Biochemist: A binder for this bacterial plasmid stabilization protein has to cover greasy and aromatic helix side chains while accommodating the arginines and lysine among them. The target sequence is: MGKFDIVVRPAARQDLKAIYNWISERASPAIAITYVRRIQSSYDALSDFPERGTRRDHLMTGLRTFGIDRRVTIAFRIDGSSVVILRILYGGRDLEGAIAEEKD

The starting design, an 86-residue minibinder, is: SKKAFMKEFGLTESEVNKAVKKGGYKAAILAYLMKKGEYEIDVFSTEGGIKEFSAKSKKEAKKIILSLLKKFKNKNVSVALAKLED

Structure prediction before any mutation:
């Protein structure tokens, strides 16, 4: 069974919480949880298909990204047998800036 | 008191005794504050807010998640697991 483990980094954890809170405040918790589940399902799929998305090696060696509904960007990399979820960026948040923070 | 300290900080008697032996309750508080769970569990729900739990291992985290999912059977909750890194 060659599935990859999904590892969510602290910054991605905070990103997901911020997305839930943002949508809860502007729409409802019910709508927020539906969207959080879409995000979770999308990055959980990387356990089977880790090499999807667009390479962004110019920002960080091994970095890959993919989009959800043209609203969310998942930034991740493959580390051995793990897929490391680095950031979950909602709306027009700056990918370069977010990745620079993650390297610290 | 030891019992109140254990309850407030979620420490076992063994953990408190070890820290107290090394430097009293102040040392135990500092050890607790420096202690990090390796995993954080966030529960998102249709009722609002985010509930947080910590676990020291993936096995413990899975146990907590399964318990939470059973408790909230038929409710719209989602549970996220994150690994904390130093």
């Amino acid at each position: 069974m060659g599935k990859f483990d999904i590892v969510v980094r602290p910054a991605a954890r905070q990103d997901l919480k911020a997305i839930y809170n943002w949508i809860s405040e502007r729409a409802s918790p019910a709508i927020a949880i539906t969207y959080v589940r879409r995000i979770q399902s999308s990055y959980d799929a990387l356990s089977d298909f880790p090499e999807r998305g667009t390479r962004r090696d110019h920002l960080m060696t091994g970095l890959r990204t993919f989009g959800i509904d043209r609203r969310v960007t998942i930034a991740f990399r493959i580390d051995g047998s793990s897929v490391v979820i680095l950031r979950i960026l909602y709306g027009g948040r700056d990918l370069e800036g977010a990745i620079a923070e993650e390297k610290d | 008191s030891k019992k109140a300290f254990m309850k407030e900080f979620g420490l076992t008697e063994s953990e408190v005794n070890k820290a107290v032996k090394k430097g009293g309750y102040k040392a135990a508080i500092l050890a607790y504050l420096m202690k990090k769970g390796e995993y954080e569990i966030d529960v998102f729900s249709t009722e609002g807010g985010i509930k947080e739990f910590s676990a020291k291992s993936k096995k413990e985290a899975k146990k907590i998640i399964l318990s939470l999912l059973k408790k909230f059977k038929n409710k719209n909750v989602s549970v996220a697991l994150a690994k904390l890194e130093d």

Structural biologist: It meets those helices and a neighboring target strand mainly with its own strands. None of these binders has been made or tested, so every structure and outcome is computed.

Biochemist: Does G49Y in the binder damage binding?

Structural biologist: It doesn't; predicted binding is stable. G49, in strand 3, hydrogen-bonds through its backbone to the target's Y20. The variant's placement is uncertain, so I can't say whether that bond survives.

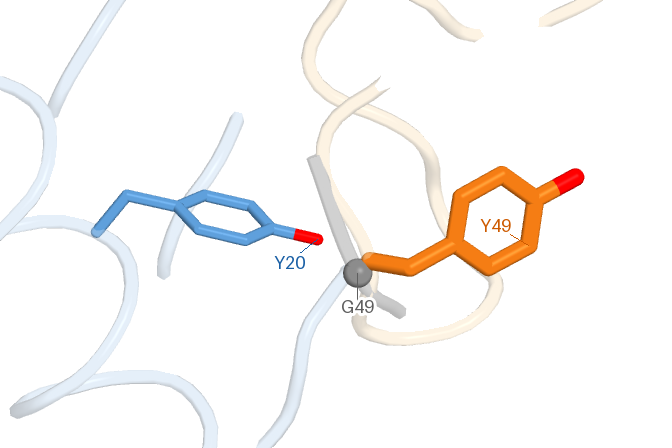
G49Y near the target's Y20, with the old side chain gray, the new one orange and target residues blue. Dashes in these pictures mark polar contacts in a single prediction; the text goes by what most predictions agree on, which may be fewer bonds.

Biochemist: What does S45E do to affinity?

Structural biologist: Predicted affinity decreases. S45, in strand 2, also makes a backbone hydrogen bond to the target's Y20. No reliable pose emerges, but a longer, charged side chain may fit poorly there.

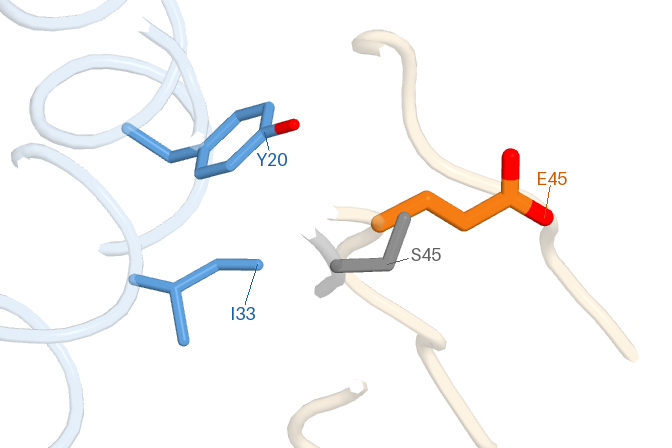
S45E with the target's Y20 and I33.

Biochemist: How should A82S compare with the baseline, our best design so far?

Structural biologist: It is likely comparable. In strand 4, alanine rests against the target's V8 and R13, whereas the more polar serine keeps only R13. The binder's D42 gains a salt bridge to the target's K17, perhaps compensating. We keep alanine.

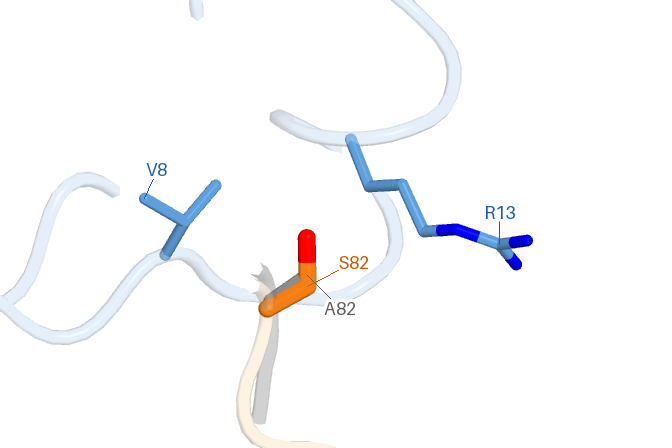
A82S with the target's V8 and R13.

Biochemist: S78E would impair recognition. True?

Structural biologist: True, according to the prediction. This strand 4 serine lies against the target's I33 and R37 and hydrogen-bonds to Q40. Glutamate might seem a natural partner for arginine, but the variant finds no dependable pose, possibly for lack of room.

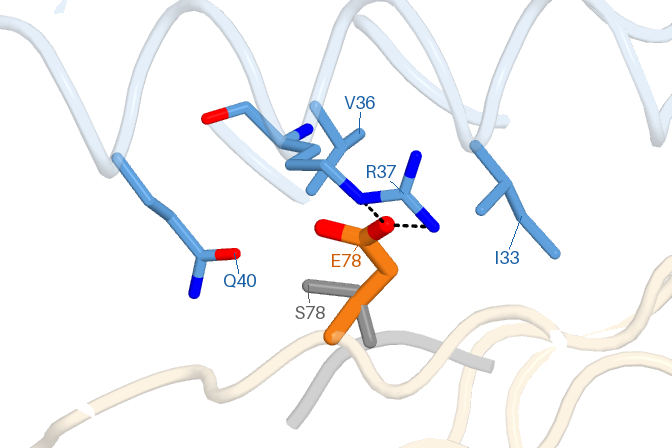
S78E with the target's I33, V36, R37 and Q40.

Biochemist: Is E52K the better binder?

Structural biologist: No, it is predicted to be worse. E52, in strand 3, forms salt bridges with the target's R13 and K17. The new arrangement is unresolved, but lysine would bring positive charge to an already positive patch.

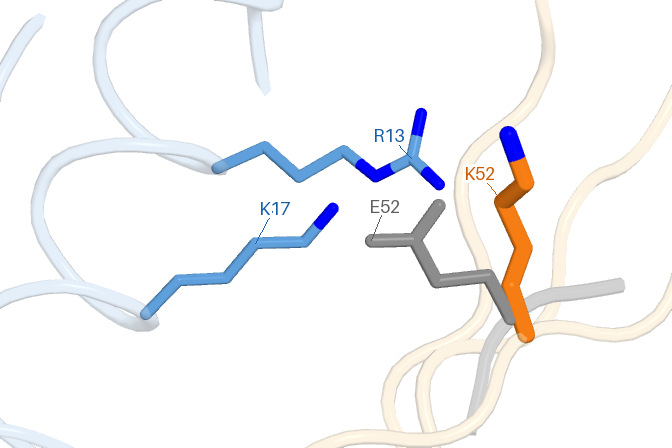
E52K with the target's R13 and K17.

Biochemist: Is the binder worse after I50Y?

Structural biologist: Yes, it is expected to bind worse. I50, on the same strand, nestles against the target's K17 and Y20. A broad ring may not fit where compact isoleucine does, though there is no trustworthy pose to check.

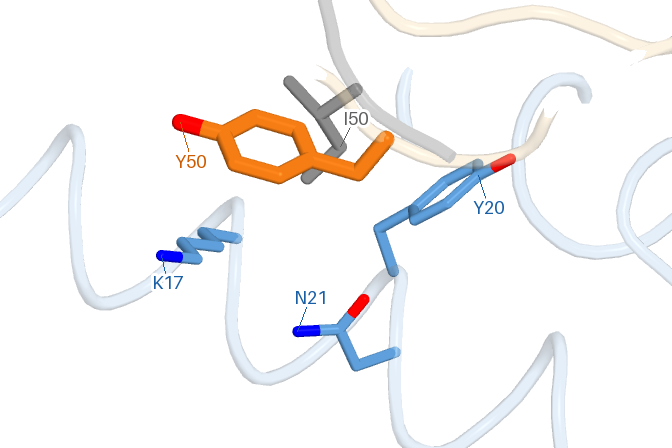
I50Y with the target's K17, Y20 and N21.

Biochemist: Does V77W harm binding?

Structural biologist: It does; predicted binding suffers. V77, in strand 4, hydrogen-bonds to the target's R37 through its backbone. Valine favors strands, and replacing it could disturb that geometry, although the variant can't be placed reliably.

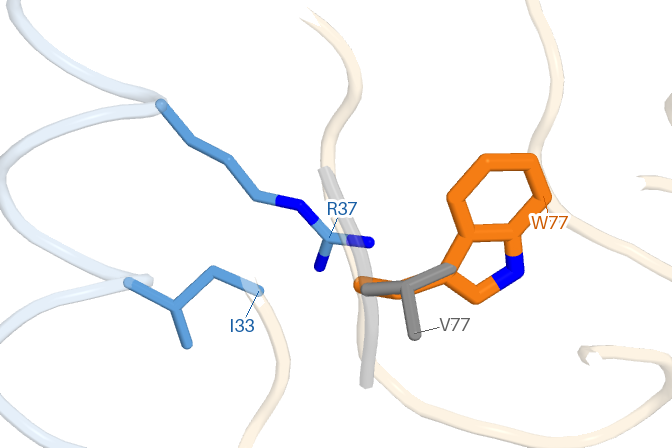
V77W with the target's I33 and R37.

Biochemist: How does E52D affect affinity?

Structural biologist: Computed affinity falls. Aspartate keeps the charge but is a methylene shorter, so it may not reach the target's R13 and K17 as glutamate does. With the pose uncertain, that remains an inference.

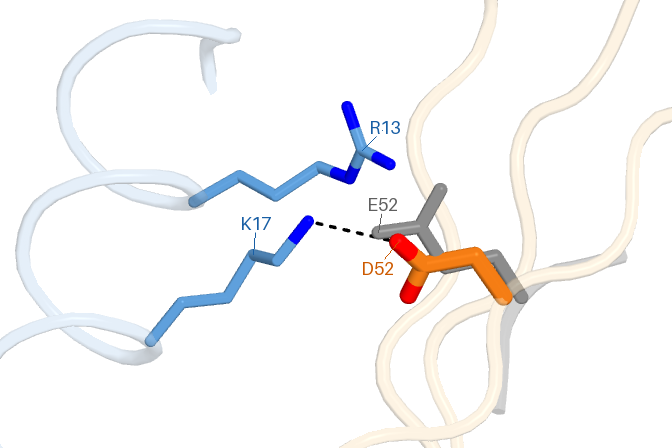
E52D with the target's R13 and K17.

Biochemist: What is expected of T46S+E85D?

Structural biologist: A likely improvement, and it becomes the baseline. Loop residue 46 keeps touching the target's A30 and adds a backbone-to-backbone hydrogen bond with it. In strand 4, D85 retains the salt bridge to the target's R9 but loses glutamate's packing there. The binder's N76 gains contact with the target's I33 and a hydrogen bond to R37, while the binder's S78 stops packing against that arginine. Neither edit can be credited alone.

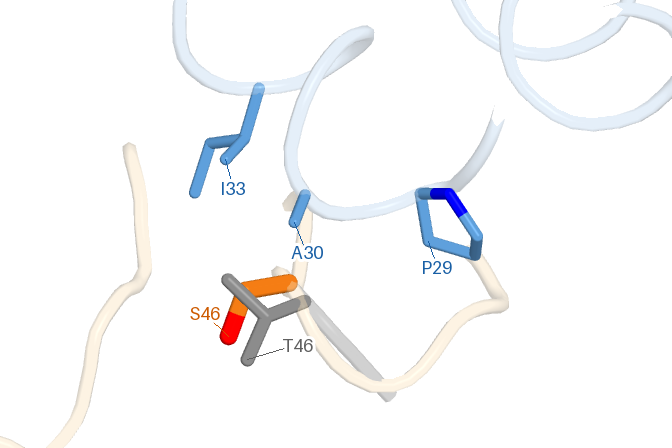
T46S with the target's P29, A30 and I33.

Biochemist: Suppose I say A80R impairs recognition. True?

Structural biologist: True, and the predicted loss is large. A80, in strand 4, only grazes the target's L16 and Q40. No convincing pose remains; a long cation may be hard to house so close to the target's R13.

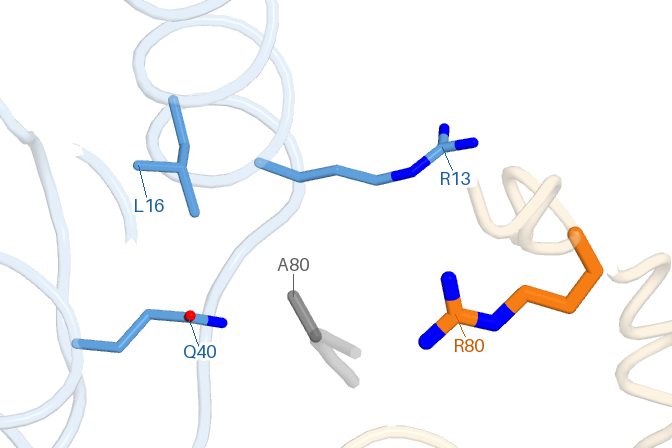
A80R laid onto the earlier design's pose, with the target's R13, L16 and Q40.

Biochemist: Does V77L come out ahead?

Structural biologist: No, it is predicted to be worse, and its placement is unclear. Leucine, like tryptophan, lacks valine's beta branch, so both may less readily support the backbone shape that meets the target's R37.

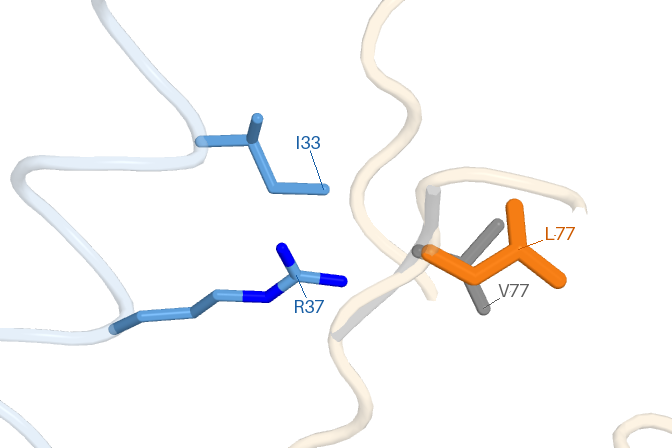
V77L with the target's I33 and R37.

Biochemist: Does S45V+S78W bind worse than the baseline?

Structural biologist: Yes, far worse in the prediction, with no credible pose. The binder's S45 had its backbone bond to the target's Y20, while S78 touched I33 and hydrogen-bonded to Q40. Both replacements add bulk and remove a hydroxyl, but their effects can't be separated.

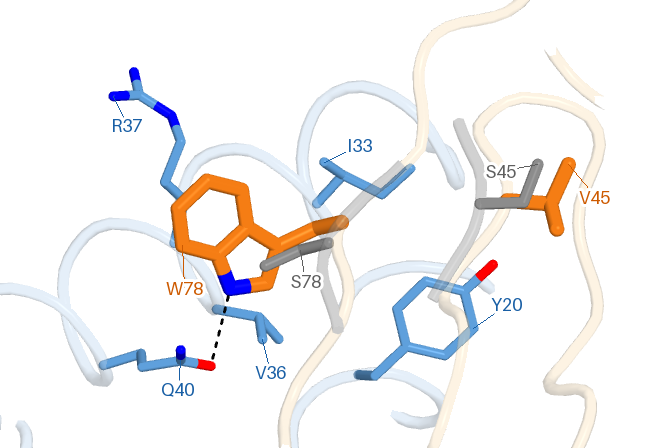
S45V+S78W with the target's Y20, I33, V36, R37 and Q40.

Biochemist: Is G49W damaging?

Structural biologist: It isn't; predicted binding improves, and we carry it forward. W49 keeps the backbone hydrogen bond to the target's Y20, and the binder's G48 adds its own. The binder's S46 and N76 stop packing against the target's A30 and I33, respectively. The ring makes no evident target contact, so it may act through local backbone shape. The contacts don't explain why tyrosine, on the earlier baseline, gave no gain.

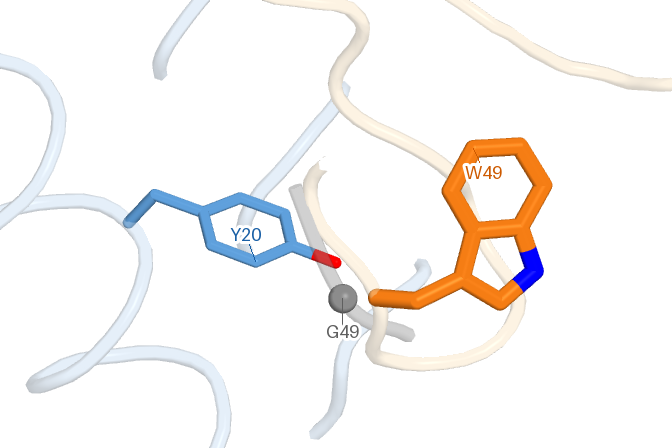
G49W with the target's Y20.

Biochemist: What is the effect of G24E on affinity?

Structural biologist: Predicted affinity rises greatly, making this the baseline. The loop glycine had no consistent target contact, and glutamate only brushes the target's A30, but the pose shifts. The binder's Y25 now lies against the target's R37, and its Y32 against V8 and R13. The binder's E52 loses its salt bridge to R13, and its N76 and V77 lose their hydrogen bonds to R37. The gain probably comes from this repositioning, though why glutamate prompts it is unclear.

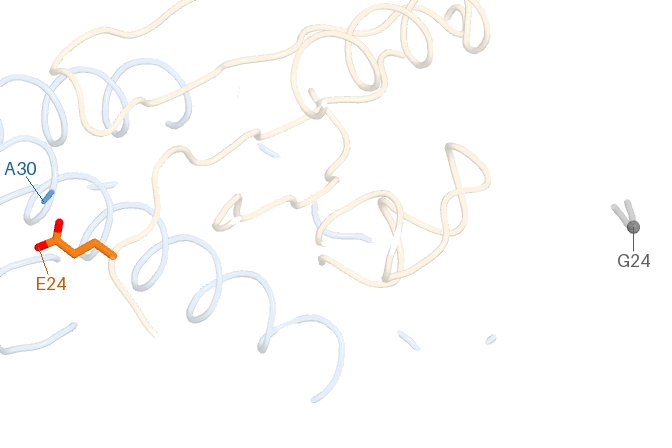
G24E near the target's A30, with the old binder laid onto the new pose.

Biochemist: Where should A80V stand against that baseline?

Structural biologist: Likely level with it, so alanine stays. Valine keeps alanine's present contact with the target's Q40 and reaches Y43. The binder's K2 and I29 gain backbone hydrogen bonds to the target's D44 and Q40, and its L30 meets L16, while its D42 stops packing against K17. A modest hydrophobic group seems to fit, but added contacts needn't bring a benefit.

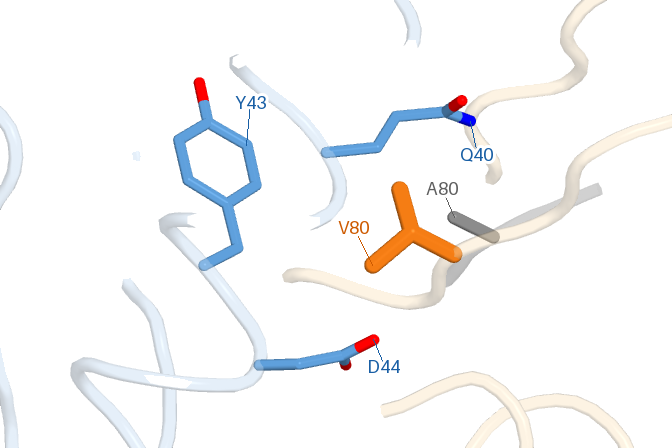
A80V with the target's Q40, Y43 and D44.

Biochemist: E52T would impair recognition. Is that so?

Structural biologist: Yes, severely, by prediction. In the shifted pose, the binder's E52 still packs against the target's K17 and forms a salt bridge with it. Short, neutral threonine yields no reliable pose. Together with lysine and aspartate, it suggests that both negative charge and reach matter.

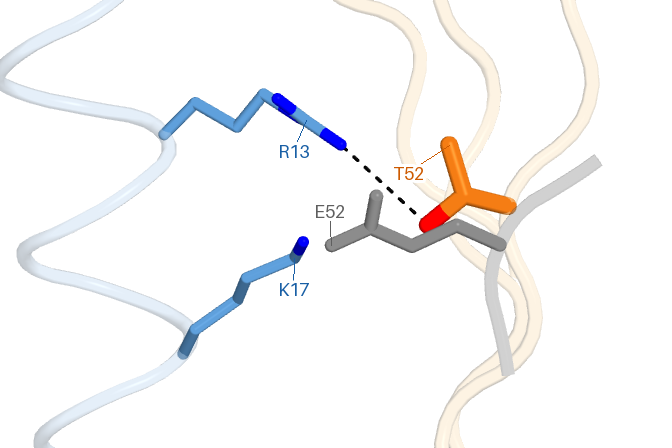
E52T with the target's R13 and K17.

Biochemist: Which design is best overall?

Structural biologist: The one carrying G24E+T46S+G49W+E85D, predicted to bind far better than the start, with a confidently modelled interface. Its sequence is: SKKAFMKEFGLTESEVNKAVKKGEYKAAILAYLMKKGEYEIDVFSSEGWIKEFSAKSKKEAKKIILSLLKKFKNKNVSVALAKLDD

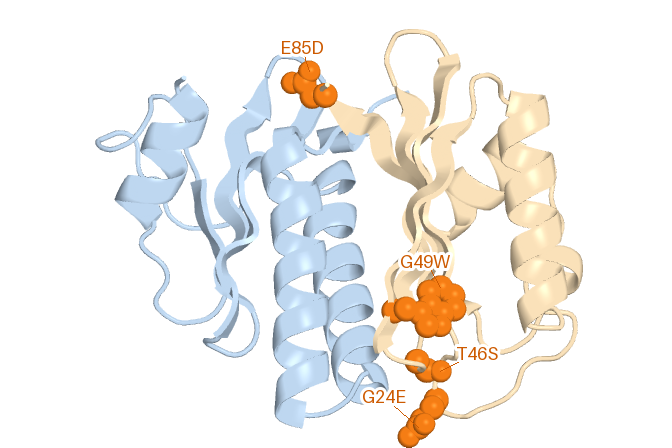
The final complex, with the target pale blue, the binder pale orange and side chains that differ from the start as orange spheres.

Biochemist: So what does this target want from a binder?

Structural biologist: The predictions favor acids facing its basic residues: binder E40 and D42 at target R13, D42 and E52 at K17, and D85 at R9. They favor hydrophobic cover, with binder F44 against target L16, K17, Y20 and V36, and I50 against K17 and Y20. Binder tyrosines 25 and 32 add packing in the pose that comes with E24.

Backbone bonds carry the rest: binder S45, G48 and W49 engage the target's Y20, while K83 and D85 pair with its strand around V8. The predictions favor keeping serine at binder positions 45 and 78, valine at 77 and small residues at 80 and 82. They argue against shortening or reversing the acid at 52, putting tyrosine at 50 or placing arginine at 80.